# Designing a nanobody against a plasmid maintenance system killer protein

Target, a bacterial plasmid maintenance system killer protein: MEIQYHDKKVEKICTDFKKAKKELPAVVAEKLHALINLIESADNLQDIAEMQIYHLHPLQGKRTEQYALDIAGRRAGYRLVIIPLDANGNEWKEKDINVVYKSTEVIIAWEVSNHYE

Starting nanobody, numbered sequentially along its chain: QVQLVESGGGMVQPGGSLRLSCAASGFSVGDYIMAWVRRAPGKGPEWVSTILLKGDRAYYADSVKGRFTISRDNAKNTLYLQMNSLKPEDTALYYCARHTGEGPGVRSVESYYWGQGTQVTVSS

Co-folded model of the target and the binder:
Amino acid sequence: MEIQYHDKKVEKICTDFKKAKKELPAVVAEKLHALINLIESADNLQDIAEMQIYHLHPLQGKRTEQYALDIAGRRAGYRLVIIPLDANGNEWKEKDINVVYKSTEVIIAWEVSNHYE
Amino acid sequence: QVQLVESGGGMVQPGGSLRLSCAASGFSVGDYIMAWVRRAPGKGPEWVSTILLKGDRAYYADSVKGRFTISRDNAKNTLYLQMNSLKPEDTALYYCARHTGEGPGVRSVESYYWGQGTQVTVSS
């Protein structure tokens, strides 16, 4: 899949290990970069959704077009937030997430966040 | 401090062309999702186009597809909108916009910090 980035800061965290270690614990930085590489090699989000360790799921409330992937397990508390895009560059309005997962070929890596901090 | 200054607007006949420019300061246009938004007389803001960070990936409103092209020159820190085959319905105040990192996504006008705008008028 094609990965776009919300801004240059997010891109550097996702693609430059030295930059990632300034913002994240070393284990989290390693797991994030492994996840980025996996997403780049995947055909669509369905391939990622089948990997239960990442727990791909939509966010709630005002962030319903955003999705999250767990990084480095529950104890670390870090997640990658993504926005899947349709063929026209819109955020998905589709309610059936299986359609979203099968049809998404471009995502925006939106943020890397820590739930506990 | 972040500033966006649009230029290149003016009066043009239907079928004509204009190139809008947006000089950015306080940030690099290559580091952010950038967009053009327009406001026609008596109308609310309308998203026109967005350019993403990698590989010139760009999206356009259906009303401008095939006629408008968004681009940027990172060395000049400038965003552009090339507008061809202009129609009277393209008459609007055109704003350069930078994504704020907040809000629902890349096509919602409320997700952007706007400049002051440049007027484009298309009439006989």

All structures and binding effects described here are computed, not measured.

## The CDR loops and the target's strands

Problem: What does L52Y do, putting an aromatic ring into the binder's CDR2?

Solution: Predicted binding is essentially unchanged, so the starting design remains the current lead. Like leucine, tyrosine rests against target Q4, and it also reaches L85, I108 and, by a hydrogen bond, the G89 backbone. However, binder Y59 loses target L85 and binder V106 loses target I108, so gains and losses may cancel.

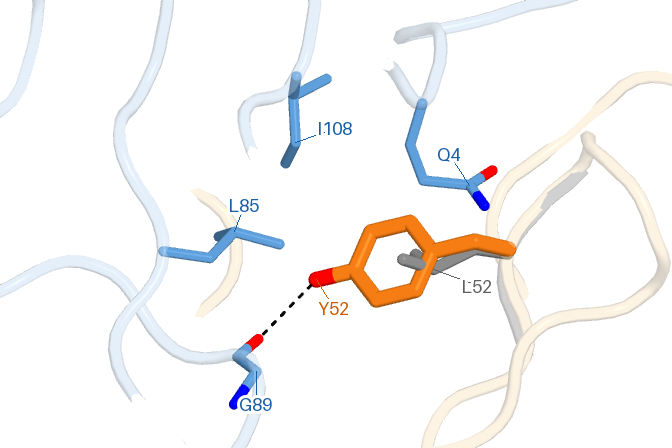
L52Y, with the old side chain in gray, the new one in orange and target Q4, L85, G89 and I108 in blue. Only one of the repeated predictions is pictured each time, with dashes for its possible hydrogen bonds; the text goes by what most predictions agree on, which may be fewer bonds.

Problem: How do Y59Q in CDR2 and V106W in CDR3 fare together?

Solution: The pair is predicted to diminish binding greatly. Glutamine keeps target G89 and hydrogen-bonds to its backbone, but gives up L85 and N88. Tryptophan lies against target E91 and W110 without touching I108, while binder R107 shifts from target N90 to E91. Neither mutation can be blamed alone.

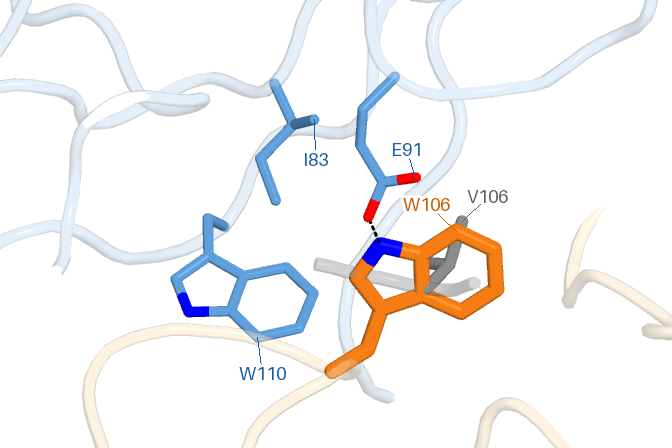
V106W near target I83, E91 and W110, with the old binder superimposed on the new pose.

Problem: What follows from I33A in CDR1?

Solution: Predicted binding diminishes sharply. Isoleucine sits against target H6, whereas the alanine mutant cannot be reliably placed on the target. A lone methyl group is probably too short to support the histidine ring.

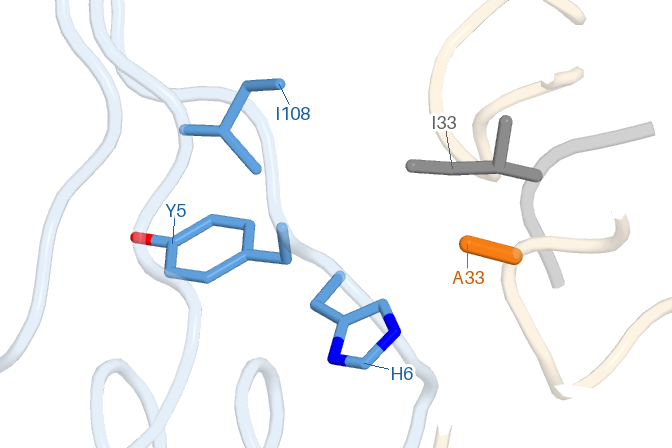
I33A beside target Y5, H6 and I108.

Problem: L53N puts a polar side chain of similar size into CDR2. What happens?

Solution: It is expected to diminish binding severely. L53 makes a backbone hydrogen bond to target Q4 and leans on D7, but the mutant yields no dependable binding arrangement. Since asparagine could offer the same backbone bond, leucine's nonpolar side chain seems to matter.

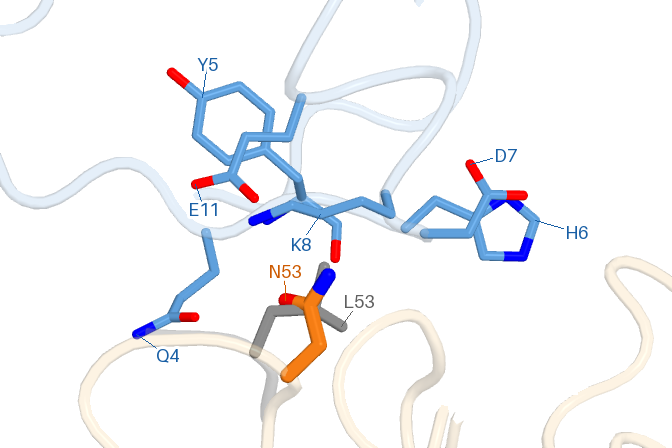
L53N overlaid on the earlier pose, with target Q4, D7 and nearby residues.

Problem: What about R107F, which trades a charge for a ring in CDR3?

Solution: This mutation is predicted to diminish binding. Arginine both touches and hydrogen-bonds to target N90. Phenylalanine touches target G89 and N90, but its ring cannot donate that bond, which suggests that this loop prefers a polar partner.

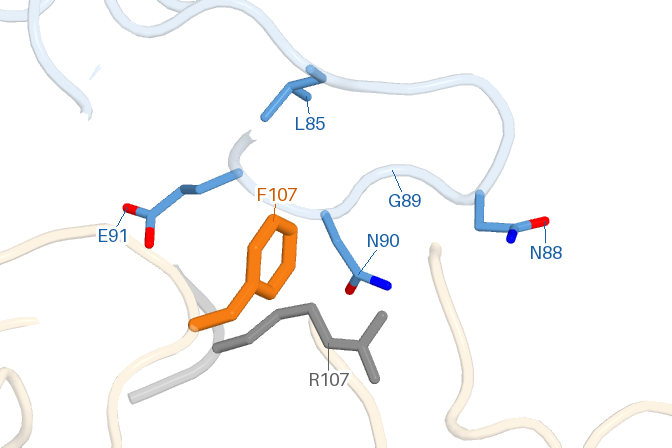
R107F with target L85, N88, G89, N90 and E91.

Problem: How does the binder respond to V106I, one extra carbon in CDR3?

Solution: V106I is predicted to boost binding, and this mutant becomes the current lead. Valine contacts target I108 and W110, while isoleucine lies against G89. The backbone hydrogen bond to target E91 persists, and binder G105 adds another. A better fit along this target loop may explain the gain.

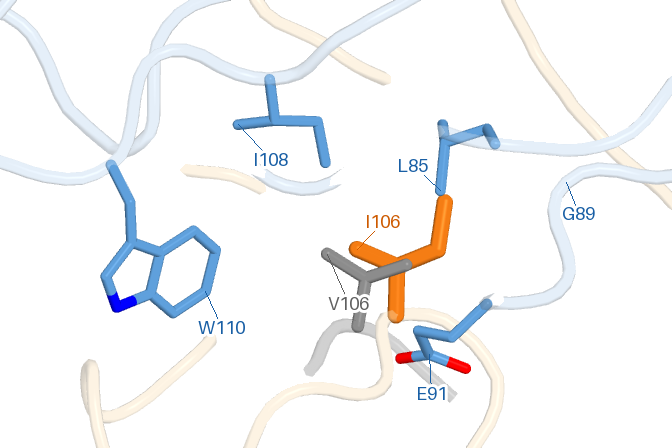
V106I among target L85, G89, E91, I108 and W110.

## The base of CDR3 and the CDR2 face

Problem: What comes of H99Y, a larger ring at the base of CDR3?

Solution: Modelled binding diminishes steeply. In the current lead, histidine touches target W110, and tyrosine keeps that contact while adding H6. Yet binder G105 loses its bond to target E91, and binder R57 parts from target V106. The extra bulk may unsettle the neighboring loops.

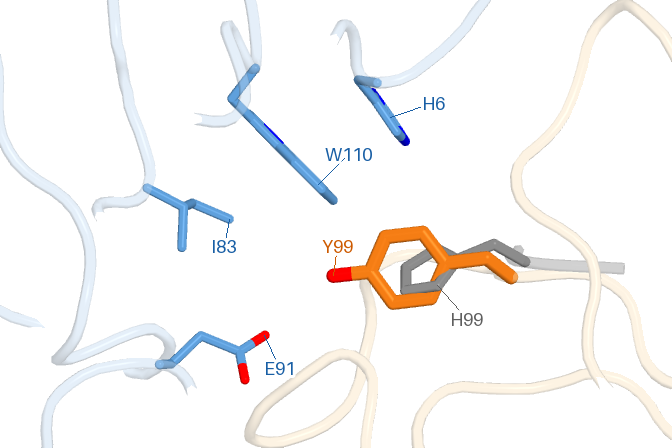
H99Y with target H6, I83, E91 and W110.

Problem: How does L53N behave now that the binder carries I106?

Solution: Again it is predicted to diminish binding greatly. Leucine still meets target Q4 and D7 in the current lead, and the asparagine mutant again has no trustworthy placement. The CDR3 change does not appear to compensate.

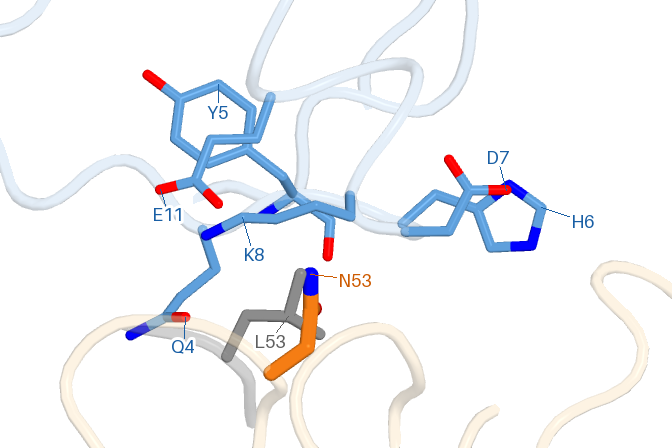
L53N superimposed on the earlier pose, near target Q4, Y5, H6 and D7.

Problem: Suppose CDR2 takes Y59L, exchanging an aromatic side chain for an aliphatic one. What results?

Solution: Predicted binding diminishes by a wide margin. Tyrosine spans target L85, N88 and G89, while leucine reaches only G89. Binder G105 and R107 lose hydrogen bonds to target E91 and N88, and binder R57 leaves target V106. New contacts from binder H99 to target H6 and binder I106 to target W110 apparently cannot repay these losses.

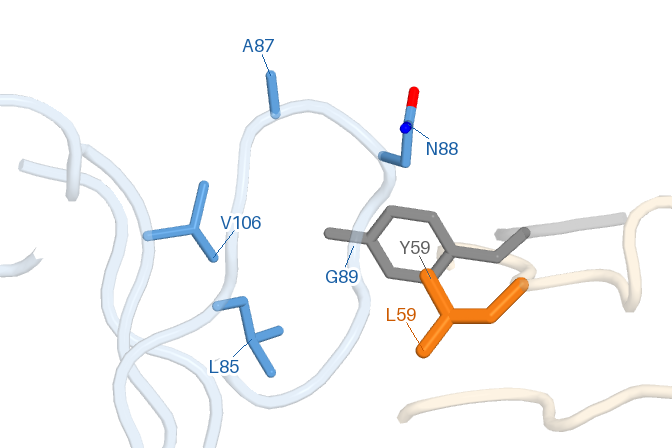
Y59L beside target L85, A87, N88, G89 and V106.

Problem: What is the effect of K54V, a short, branched residue in place of a CDR2 lysine?

Solution: A boost in binding is predicted, and V54 joins I106 in the current lead. Lysine's salt bridge to target E40 disappears, as does binder R57's contact with target V106. Valine keeps the backbone hydrogen bond to target Q4 and nestles against Q4 and Y5. Close packing on this strand may be worth more than a flexible charge pair.

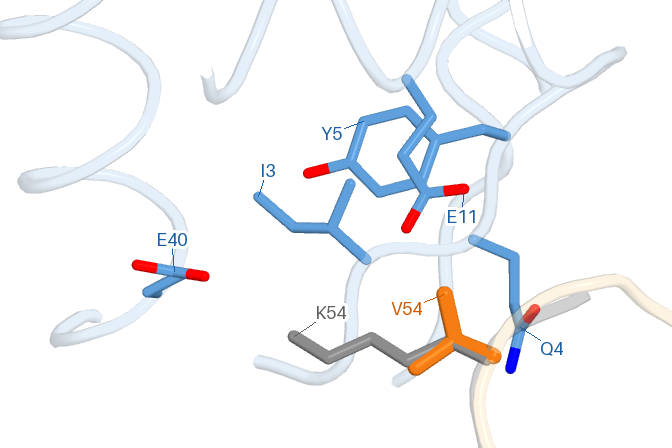
K54V with target I3, Q4, Y5, E11 and E40.

Problem: Where does R57H, also in CDR2, leave the design?

Solution: It is computed to diminish binding strongly. Both residues touch target E2, but arginine's salt bridge gives way to a hydrogen bond. Histidine is shorter and mostly uncharged at neutral pH, so it is probably a poorer partner for the carboxylate.

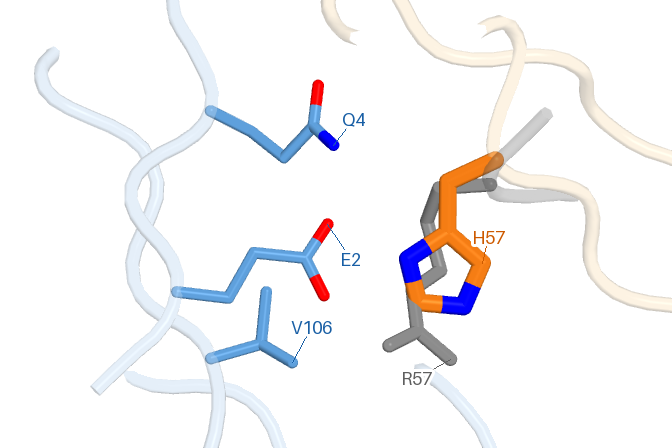
R57H near target E2, Q4 and V106.

Problem: And Y59I, with a side chain that branches closer to the backbone?

Solution: Y59I is predicted to diminish binding. In the current lead, tyrosine covers target N88 and G89, and isoleucine retains only G89. Binder I106 gains contact with target E91, but binder R107 loses its bond to the target's N88 backbone. All three replacements for Y59 lose N88, pointing to a need for the ring's reach.

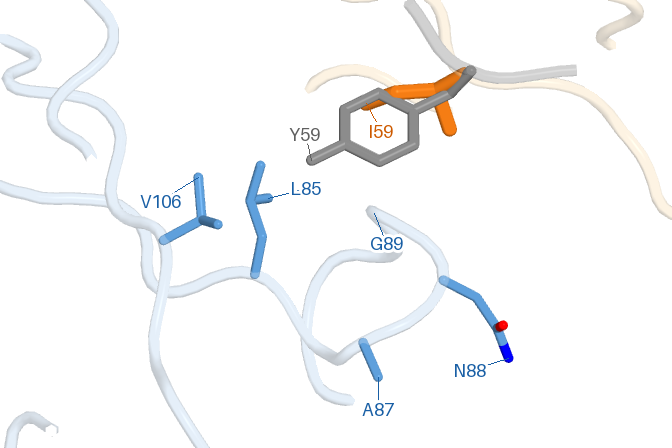
Y59I beside target L85, A87, N88, G89 and V106.

Problem: What happens when L52S makes this CDR2 position small and polar?

Solution: Expected binding diminishes drastically. Leucine rests on target Q4, but no convincing complex emerges with serine. Because tyrosine is tolerated here, the position seems to need bulk or nonpolar surface more than one exact shape.

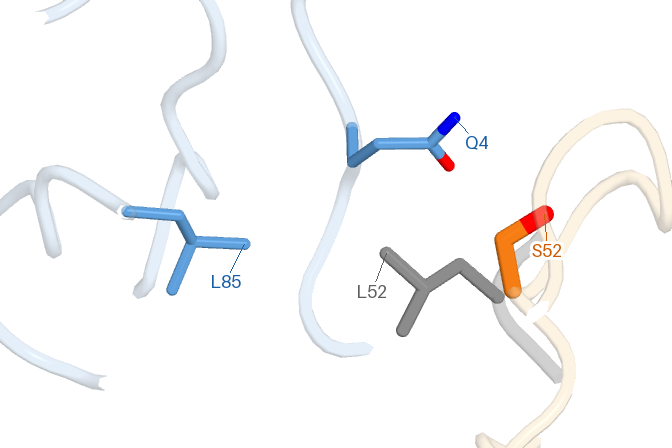
L52S overlaid on the earlier pose, with target Q4 and L85.

## The middle of CDR3 and the target's H6–D7 loop

Problem: What do G103W and S111N do together in CDR3?

Solution: They are predicted to boost binding, and both enter the current lead. G103 only grazes target W110, whereas tryptophan lies against K62, and binder P104 gains contacts with target Q66 and W110. Binder position 111 has no lasting target contact before or after. A broad ring suits lysine's long hydrocarbon stem, making W103 a plausible contributor, but no mutant separates the two changes.

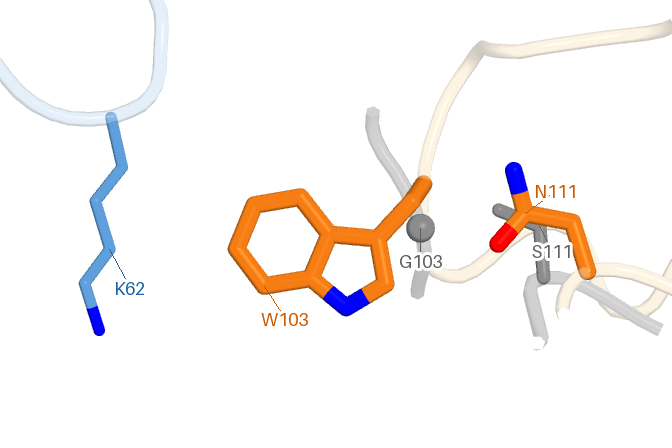
The G103W and S111N mutant, with target K62.

Problem: How does G101Q fare, giving another CDR3 glycine a side chain?

Solution: The prediction is diminished binding. Glycine just brushes target H6 and W110, while glutamine touches H6 and hydrogen-bonds to it. These contacts do not explain the result, though the loop may depend on glycine's backbone freedom.

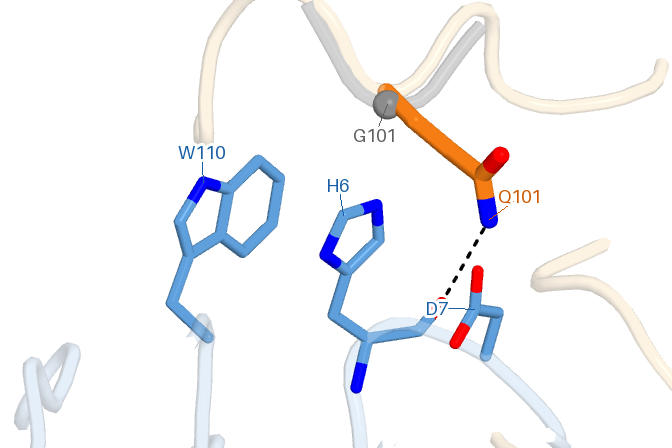
G101Q near target H6, D7 and W110.

Problem: What does L53F bring to CDR2, with a larger nonpolar side chain?

Solution: It is predicted to diminish binding greatly. Phenylalanine keeps target D7 and adds Y5, K8 and E11, while binder P104 gains target E91. However, leucine's backbone hydrogen bond to target Q4 is lost, perhaps because the ring displaces the loop. Together with L53N, this suggests that both size and nonpolar character count here.

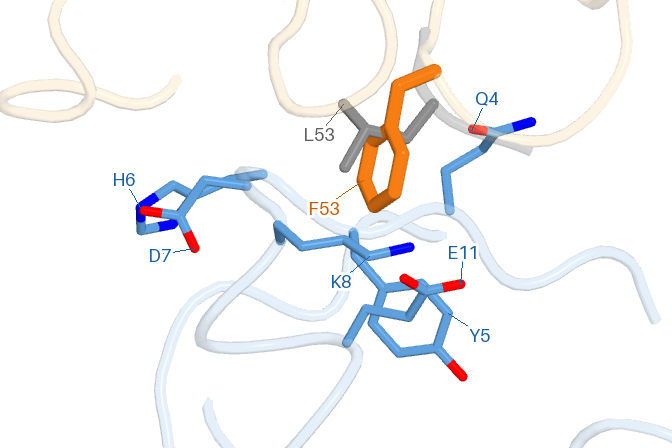
L53F among target Q4, Y5, H6, D7, K8 and E11.

## The whole interface

The best design carries K54V, G103W, V106I and S111N, which together are predicted to boost binding greatly over the start. Its interface is modelled with confidence.

Final sequence: QVQLVESGGGMVQPGGSLRLSCAASGFSVGDYIMAWVRRAPGKGPEWVSTILLVGDRAYYADSVKGRFTISRDNAKNTLYLQMNSLKPEDTALYYCARHTGEWPGIRSVENYYWGQGTQVTVSS

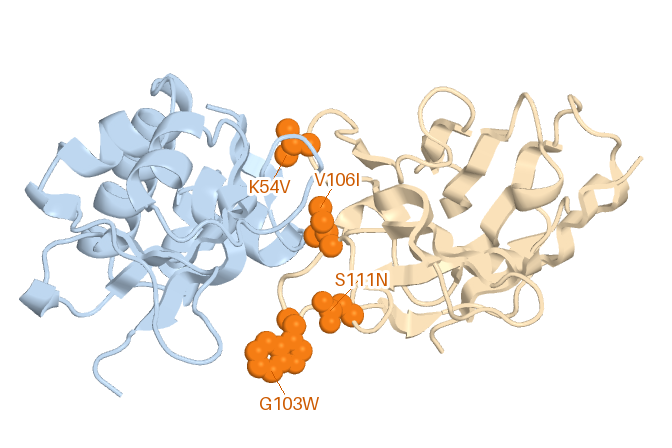
The final complex, with the target in pale blue, the binder in pale orange and side chains that differ from the start as orange spheres.

Along the target's N-terminal strand and the residues just after it, the predictions favor backbone hydrogen bonds supported by well-fitted nonpolar side chains. Binder L53 and V54 bond to target Q4, with binder L52 alongside. Binder I33 supports target H6, and binder D31 pairs its backbone with that of target K8. At binder position 57, a long, positive side chain is preferred opposite target E2.

At the target's N88–N90 loop, the favored binder residues are an aromatic Y59, an aliphatic I106 and a hydrogen-bonding R107. Binder H99 and P104 cover target W110, and the large ring of binder W103, tested only with N111, extends the interface to target K62.

In the binder, the predictions argue against shrinking positions 33 or 52, making 53 polar or aromatic, removing the ring at 59, enlarging 99 or 101, and replacing arginine at 57 or 107. They tend to favor added contacts when the existing hydrogen bonds stay in place.